# Shaping a minibinder against a bacterial NTF2-family protein

The starting design is a 64-residue helical minibinder, and its target is a bacterial protein of the nuclear transport factor 2 family.

Target: MSTRCSELESIRQIIDLYIDGVRHGKVASLQQAFHPQASMFGWMGSNLFVTPIQGLYDYVASNPAPATSGEPTQFSITSIHVAGNSATVELAMDAYHAHDFYDCFQLLKIEDQWRIVSKLFHADPQTK

Starting binder: MSEREKLEEKKRNLEKAKREFVRESKEYIRKNKPSKKKLRKLRDGRQKLINNIRFVEIMIEYLD

Co-folded model of the target and the binder:
Amino acid sequence: MSTRCSELESIRQIIDLYIDGVRHGKVASLQQAFHPQASMFGWMGSNLFVTPIQGLYDYVASNPAPATSGEPTQFSITSIHVAGNSATVELAMDAYHAHDFYDCFQLLKIEDQWRIVSKLFHADPQTK
Amino acid sequence: MSEREKLEEKKRNLEKAKREFVRESKEYIRKNKPSKKKLRKLRDGRQKLINNIRFVEIMIEYLD
């Protein structure tokens, strides 16, 4: 397996931790995916988030997880781009707390480990 | 077998698994009238296969 394919697999594992954490409300999984100094930026409908990543953990801990509530949350990987020790990932998350999200992640490889350092998103309320 | 050939075989196997999963899921739904919870699990399983196929496609693109 090429070095590039190995990096892609490592990045995929980080994204899978994010997906698992959101789907099941597992803050520990999110903490493994994100750098401790990461930030989150975005609009969830009319609500603005510009916070350290703890804001995501607090949100996930305070709201029902899709796996428990039965909300049909789905994730679609749209792109991964790698440039040396930097990467971007785009992920659609449909039907999360009645919103459809488009997430843009930025990642760094630090001490031989990939971590998410930024989540930028836009989320529209689902129409009924 | 080259790395590209291994990835393309993996993609073909995943595509086959997805077709089989969809067929089996449709048959299960028709025969069993499953709960909303079960329907969501089937939908999630299909999406996981779609994401795995997309990931292999990305890996193949990086070999070029």
């Amino acid at each position: 397996m090429s070095t590039r394919c190995s990096e892609l697999e490592s990045i995929r594992q980080i994204i899978d931790l994010y997906i698992d954490g959101v789907r099941h409300g597992k803050v520990a999984s999110l903490q493994q995916a994100f750098h401790p100094q990461a930030s989150m930026f975005g609009w969830m409908g009319s609500n603005l988030f510009v916070t350290p990543i703890q804001g995501l953990y607090d949100y996930v801990a305070s709201n029902p997880a899709p796996a428990t509530s039965g909300e049909p949350t789905q994730f679609s990987i749209t792109s991964i781009h790698v440039a040396g020790n930097s990467a971007t990932v785009e992920l659609a998350m449909d039907a999360y707390h009645a919103h459809d999200f488009y997430d843009c992640f930025q990642l760094l490889k630090i001490e031989d480990q990939w971590r998410i350092v930024s989540k930028l998103f836009h989320a529209d309320p689902q129409t009924k | 077998m080259s790395e590209r050939e291994k990835l393309e075989e993996k993609k073909r196997n995943l595509e086959k698994a997805k077709r089989e999963f969809v067929r089996e899921s449709k048959e299960y739904i028709r025969k069993n009238k499953p709960s909303k919870k079960k329907l969501r699990k089937l939908r999630d399983g299909r999406q996981k296969l779609i994401n795995n196929i997309r990931f292999v496609e990305i890996m193949i693109e990086y070999l070029d």

The binder lays its second helix along the target's strand from Q74 to I80. At one end, binder R40 and D44 meet target G70 and R23. In the middle, binder Q47, N51 and R54 hydrogen-bond to the strand's backbone. Farther along, binder F55, M59 and Y62 rest against the target helix bearing L8, while E3, on the binder's first helix, touches the target's N-terminus.

All structures and binding outcomes here are computed predictions, not measurements. Every mutation is in the binder, and each variant is compared with the running best, initially the starting design.

## 1. F55->W/Y62->F

Scoring the F55->W/Y62->F variant gives a predicted verdict of highly detrimental. Binder F55 sits among target L8, E9, R12 and I80, while Y62 lies against target R4 and L8 and hydrogen-bonds to the V82 backbone. The variant has no reliable pose. Tryptophan may be too bulky and phenylalanine lacks tyrosine's hydroxyl, but their effects cannot be separated.

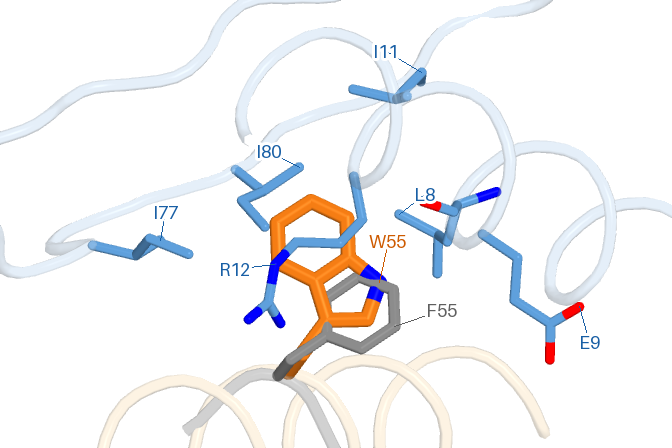
F55->W near target L8, E9, R12 and I80, with the old side chain gray, the new one orange and target residues blue. Dashes in these pictures mark polar contacts in a single prediction; only those that persist from model to model count as bonds in the text.

## 2. Q47->N

Per the model, Q47->N probably boosts affinity for the target. The shorter amide keeps its hydrogen bond to the target's F75 backbone, trades one to S76 for one to R23, and adds packing against Q74. Its reach seems better matched to this spot. Binder D44 also gains packing on target R23, and the variant becomes the running best.

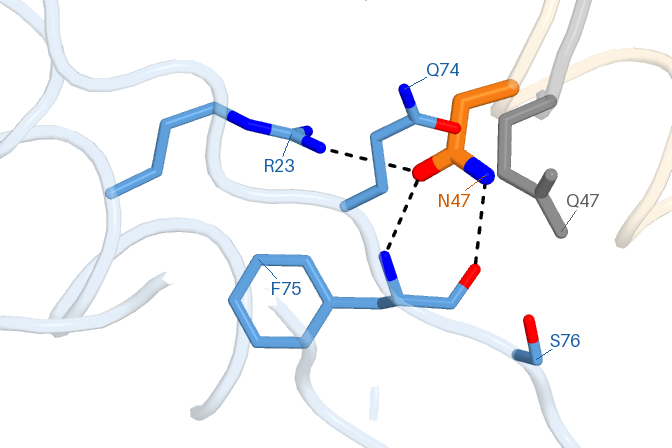
Q47->N with target R23, Q74, F75 and S76.

## 3. M59->A

As long as M59->A is included, the binder is expected to underperform the running best. Methionine reaches target C5, whereas alanine only grazes target L8. The lost nonpolar contact is the likely cost, and M59 stays.

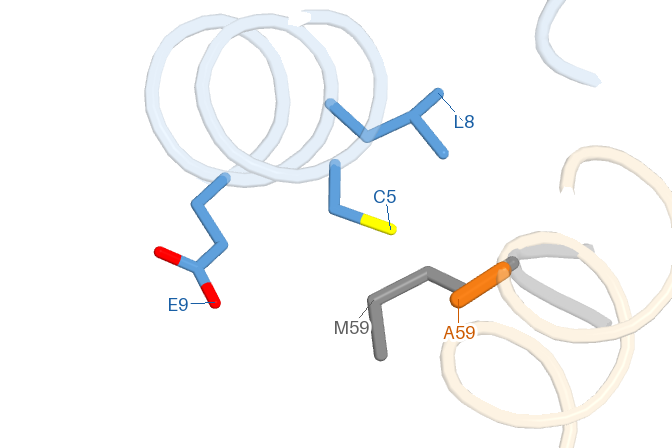
M59->A with target C5, L8 and E9.

## 4. I58->L/Y62->G

Against the target, the I58->L/Y62->G variant is predicted to perform far worse than the running best. Binder I58 rests on target S79 and I80, and Y62 touches target L8 and the I80 and V82 backbone. No dependable pose remains. Leucine may fit the strand poorly, or glycine may loosen the helix end.

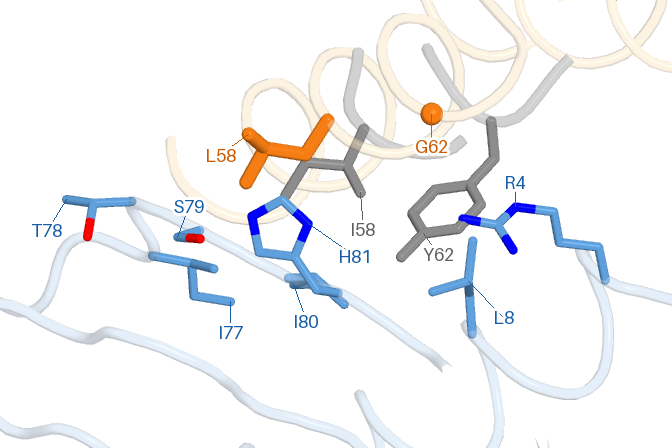
I58->L/Y62->G with target R4, L8, S79 and I80.

## 5. N51->A

The modelled outcome of N51->A for engagement of the target is a large loss. Asparagine hydrogen-bonds to the backbone of target F75 and I77, as an amide can when it donates and accepts along a strand edge. Alanine's side chain can do neither, and the binder cannot be placed with confidence. This suggests that N51 is an anchor.

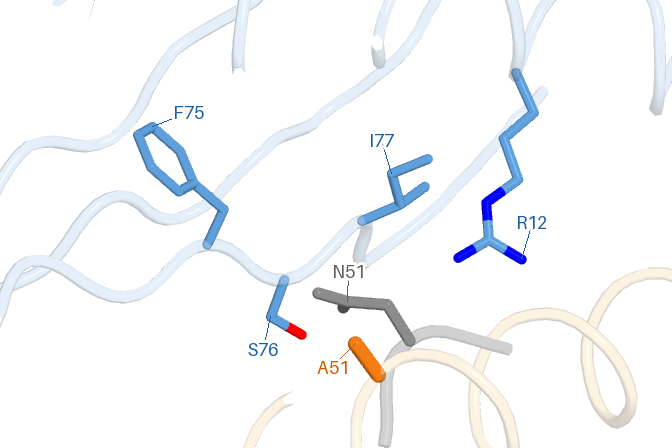
N51->A with target R12, F75, S76 and I77.

## 6. F55->D/Y62->H

The F55->D/Y62->H variant is scored as highly detrimental to predicted binding, and its pose is uncertain. Aspartate replaces the ring covering target L8 and I80 with a charge close to target E9, which is plausibly unfavorable despite nearby R12. Histidine also replaces the tyrosine bonded to the target backbone, so neither mutation can be blamed alone.

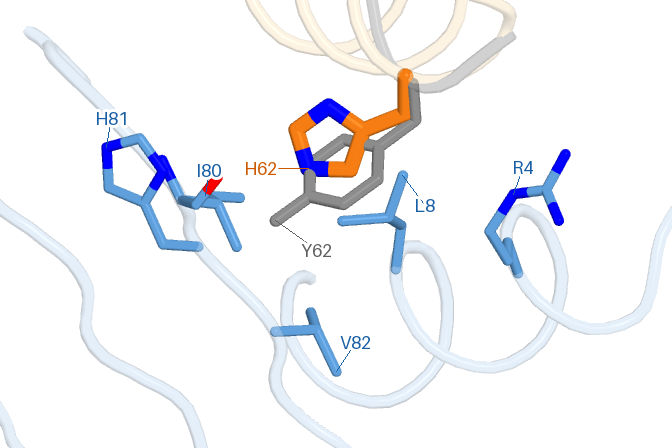
Y62->H, laid onto the earlier design's pose, with target R4, L8, I80 and V82.

## 7. R40->L/R43->Q

Per the model, R40->L/R43->Q probably raises affinity. Leucine keeps the contact with target G70 and adds P72. Glutamine still lies against target P72 and Q74, and gains a hydrogen bond to the P72 backbone. A nonpolar side chain and a neutral amide seem to suit this loop better than two arginines. The pair is carried forward, with the credit undivided.

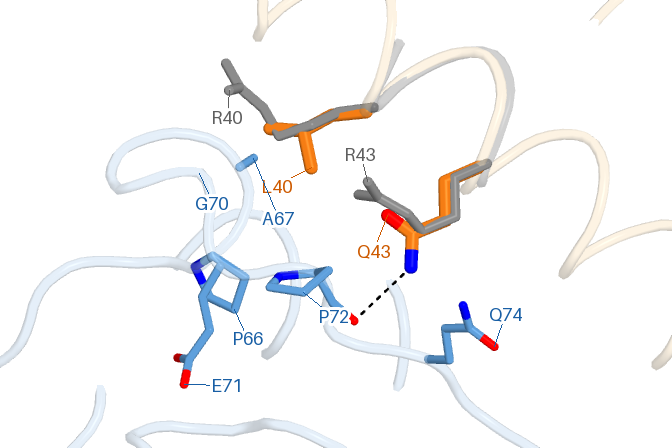
R40->L/R43->Q with target G70, E71, P72 and Q74.

## 8. R46->M

With R46->M included, the binder is expected to fall behind the running best. Neither arginine nor methionine makes a lasting contact with the target, so the contacts do not explain the loss. R46 is retained.

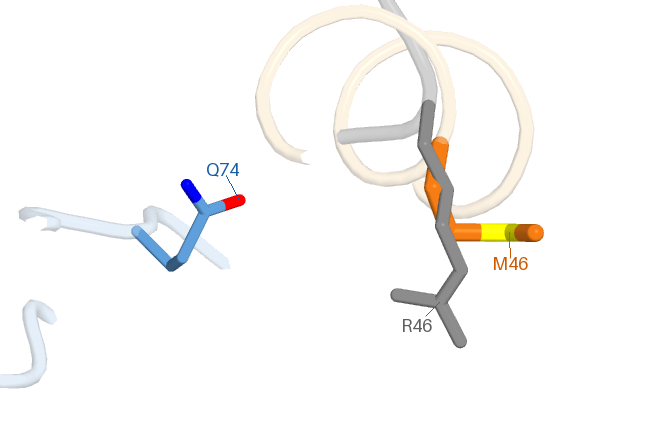
R46->M with target Q74.

## 9. N47->L

Against the target, the N47->L variant is predicted to fare much worse than the running best, and it has no trustworthy pose. Leucine is close to asparagine in size but cannot reproduce its hydrogen bonds to target R23 and the F75 backbone. Polarity therefore appears to matter here.

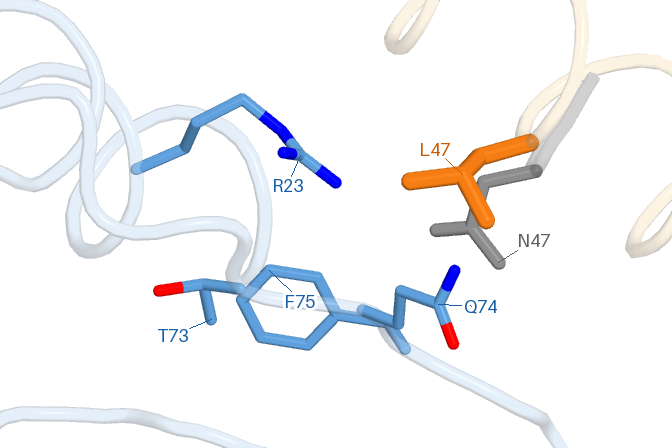
N47->L with target R23, Q74 and F75.

## 10. Y62->A

The computed outcome of Y62->A for target engagement is an improvement. Alanine gives up tyrosine's hydrogen bonds to the target's I80 and V82 backbone and merely brushes R4 and L8. Meanwhile, binder M59 gains packing on target L8, and binder E3 on target S2. Removing the ring may let this end settle more comfortably, and the variant becomes the running best.

Since tyrosine is dispensable, suspicion in the earlier double mutations shifts toward positions 55 and 58, although F, G and H at 62 remain untested alone.

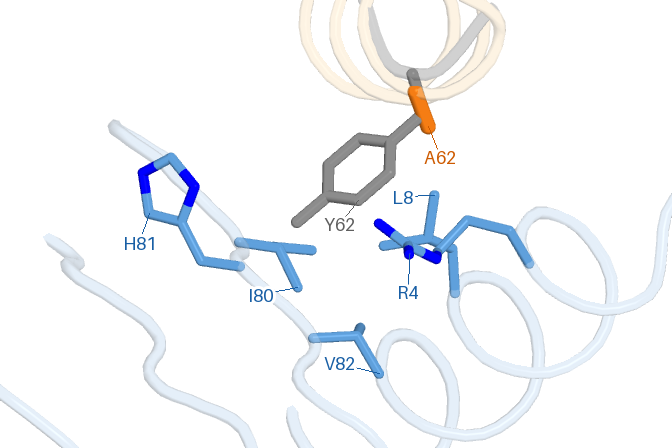
Y62->A with target R4, L8, I80 and V82.

## 11. F55->I

Scoring F55->I returns a verdict of severely detrimental to predicted binding. Isoleucine keeps target R12 and touches I77, but loses L8, E9 and I80. Though hydrophobic, it apparently cannot span target helix and strand as the flat ring does.

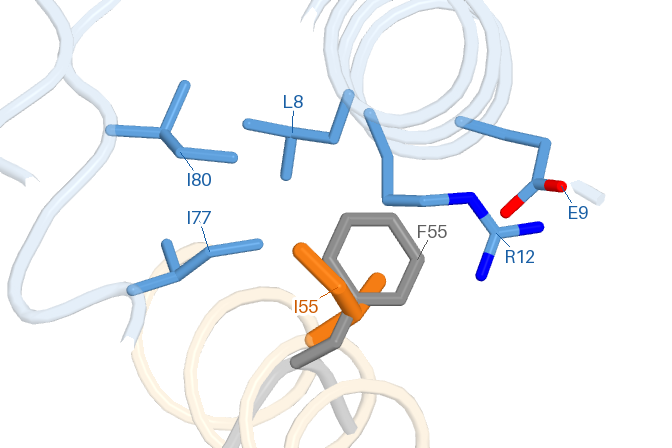
F55->I with target L8, E9, R12, I77 and I80.

## 12. F55->L/M59->K

Per the model, F55->L/M59->K probably lowers affinity sharply, and no convincing pose emerges. Leucine shrinks the side chain facing target L8 and I80, while lysine brings a charge to where methionine covers target C5 and L8. Either could disrupt this largely nonpolar patch.

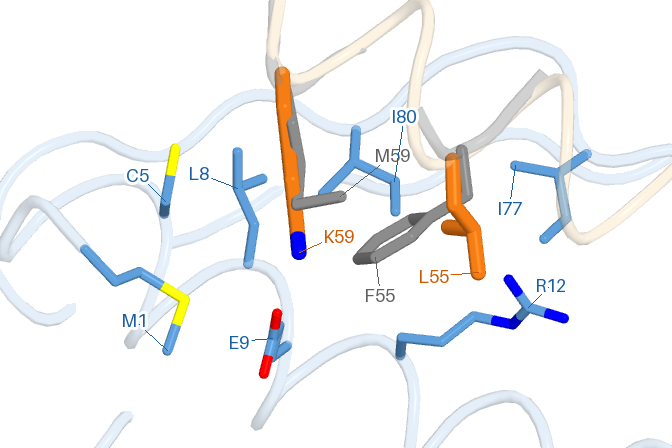
F55->L/M59->K, laid onto the earlier design's pose, with target C5, L8, E9, R12 and I80.

## 13. F55->L

As long as F55->L is included, the binder is expected to trail the running best by a wide margin. Leucine holds target L8 and R12 but misses E9 and I80. New packing elsewhere, by binder K36, D44 and N47, does not compensate. This mutation alone could account for much of the preceding loss, so F55 stays.

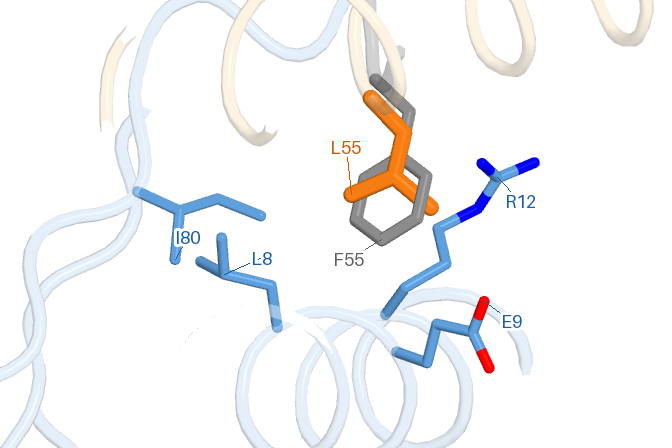
F55->L with target L8, E9, R12 and I80.

## 14. D44->N/N52->D

Against the target, the D44->N/N52->D variant is predicted to perform better than the running best. Position 44 exchanges its salt bridge with target R23 for packing, while position 52 turns a hydrogen bond with target R12 into a salt bridge. Binder N47 regains its bond to target R23 and its packing on F75, and binder K36 touches target G70.

The negative charge may be more useful beside R12, though neither mutation is isolated. Both are carried forward.

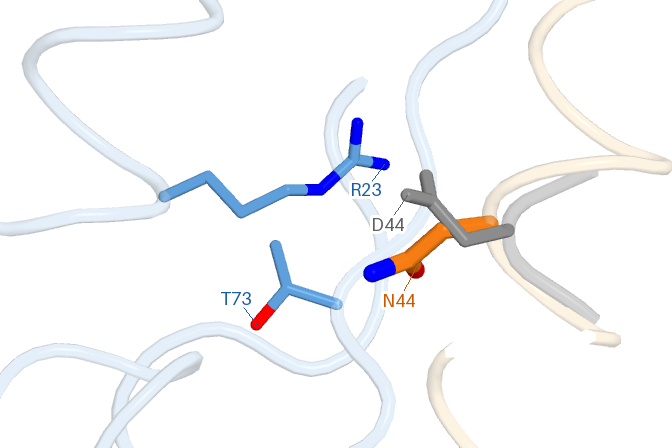
D44->N with target R23 and T73.

## 15. N47->Q/M59->K

The modelled outcome of N47->Q/M59->K for target engagement is a large loss. Glutamine again bonds to target S76 instead of R23. Lysine keeps target C5 and forms a salt bridge with E9, but lets go of L8. Binder E3 and R54 also lose packing on target S2 and I77. The new salt bridge does not rescue the pair, and reversing the earlier gain at 47 probably contributes to the drop.

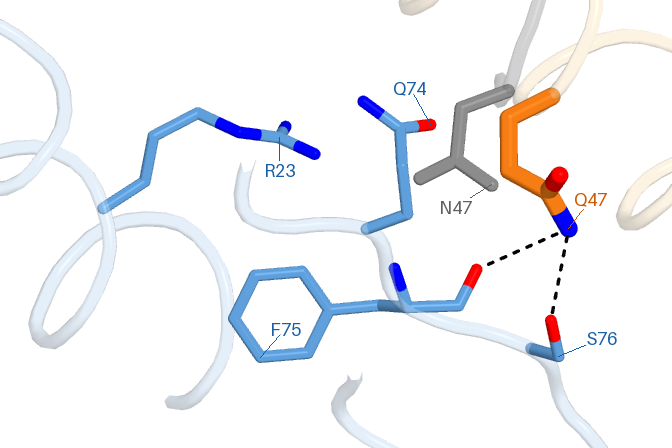
N47->Q with target R23, Q74, F75 and S76.

## 16. N47->M

The N47->M variant is scored as highly detrimental to predicted binding. Methionine touches only target Q74, losing the hydrogen bonds to R23 and the F75 backbone, and binder R54 no longer packs on target I77. As with leucine, a nonpolar side chain seems unable to replace the amide.

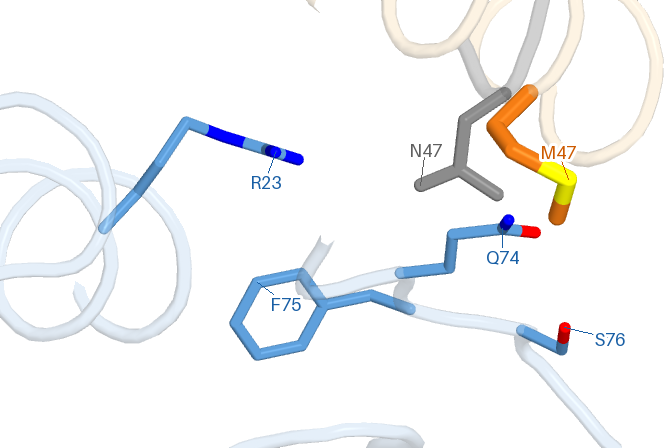
N47->M with target R23, Q74, F75 and S76.

## The resulting design

The best design overall is variant 14, carrying R40->L/R43->Q/D44->N/Q47->N/N52->D/Y62->A. It is predicted to bind far better than the start, with a confidently modelled interface.

Final binder: MSEREKLEEKKRNLEKAKREFVRESKEYIRKNKPSKKKLLKLQNGRNKLINDIRFVEIMIEALD

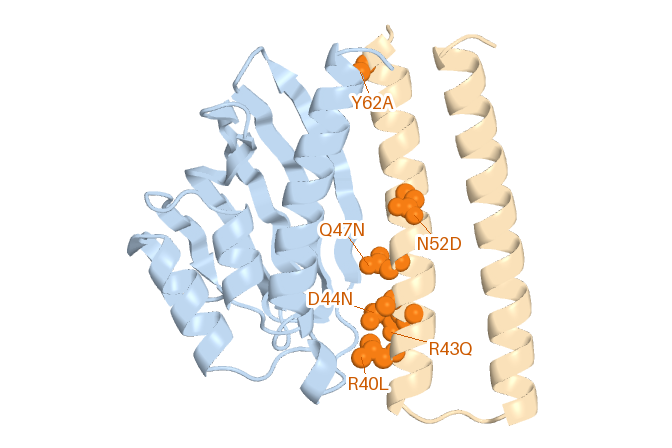
The final complex, with the target pale blue, the binder pale orange and side chains that differ from the start as orange spheres.

## What this target wants

The predictions favor a helix that offers short amides to the target's strand: binder N47 for the F75 backbone and nearby R23, and N51 for the F75 and I77 backbone. They also favor phenylalanine at binder position 55, spanning target L8, E9, R12 and I80, and methionine at 59, over target C5 and L8. Binder I58 and R54 complete the contact with the strand, though neither is tested alone.

Around this core, the favored binder residues come partly in pairs: L40 with Q43 at the target's G70–P72 loop, and neutral N44 by target R23 with acidic D52 by target R12. At 62, small alanine is preferred to tyrosine.

The predictions argue against leucine or methionine at 47, alanine at 51 or 59, and leucine or isoleucine at 55. Every tested replacement of F55, alone or paired, fares far worse. Even R46, with no steady target contact, is better kept than changed to methionine.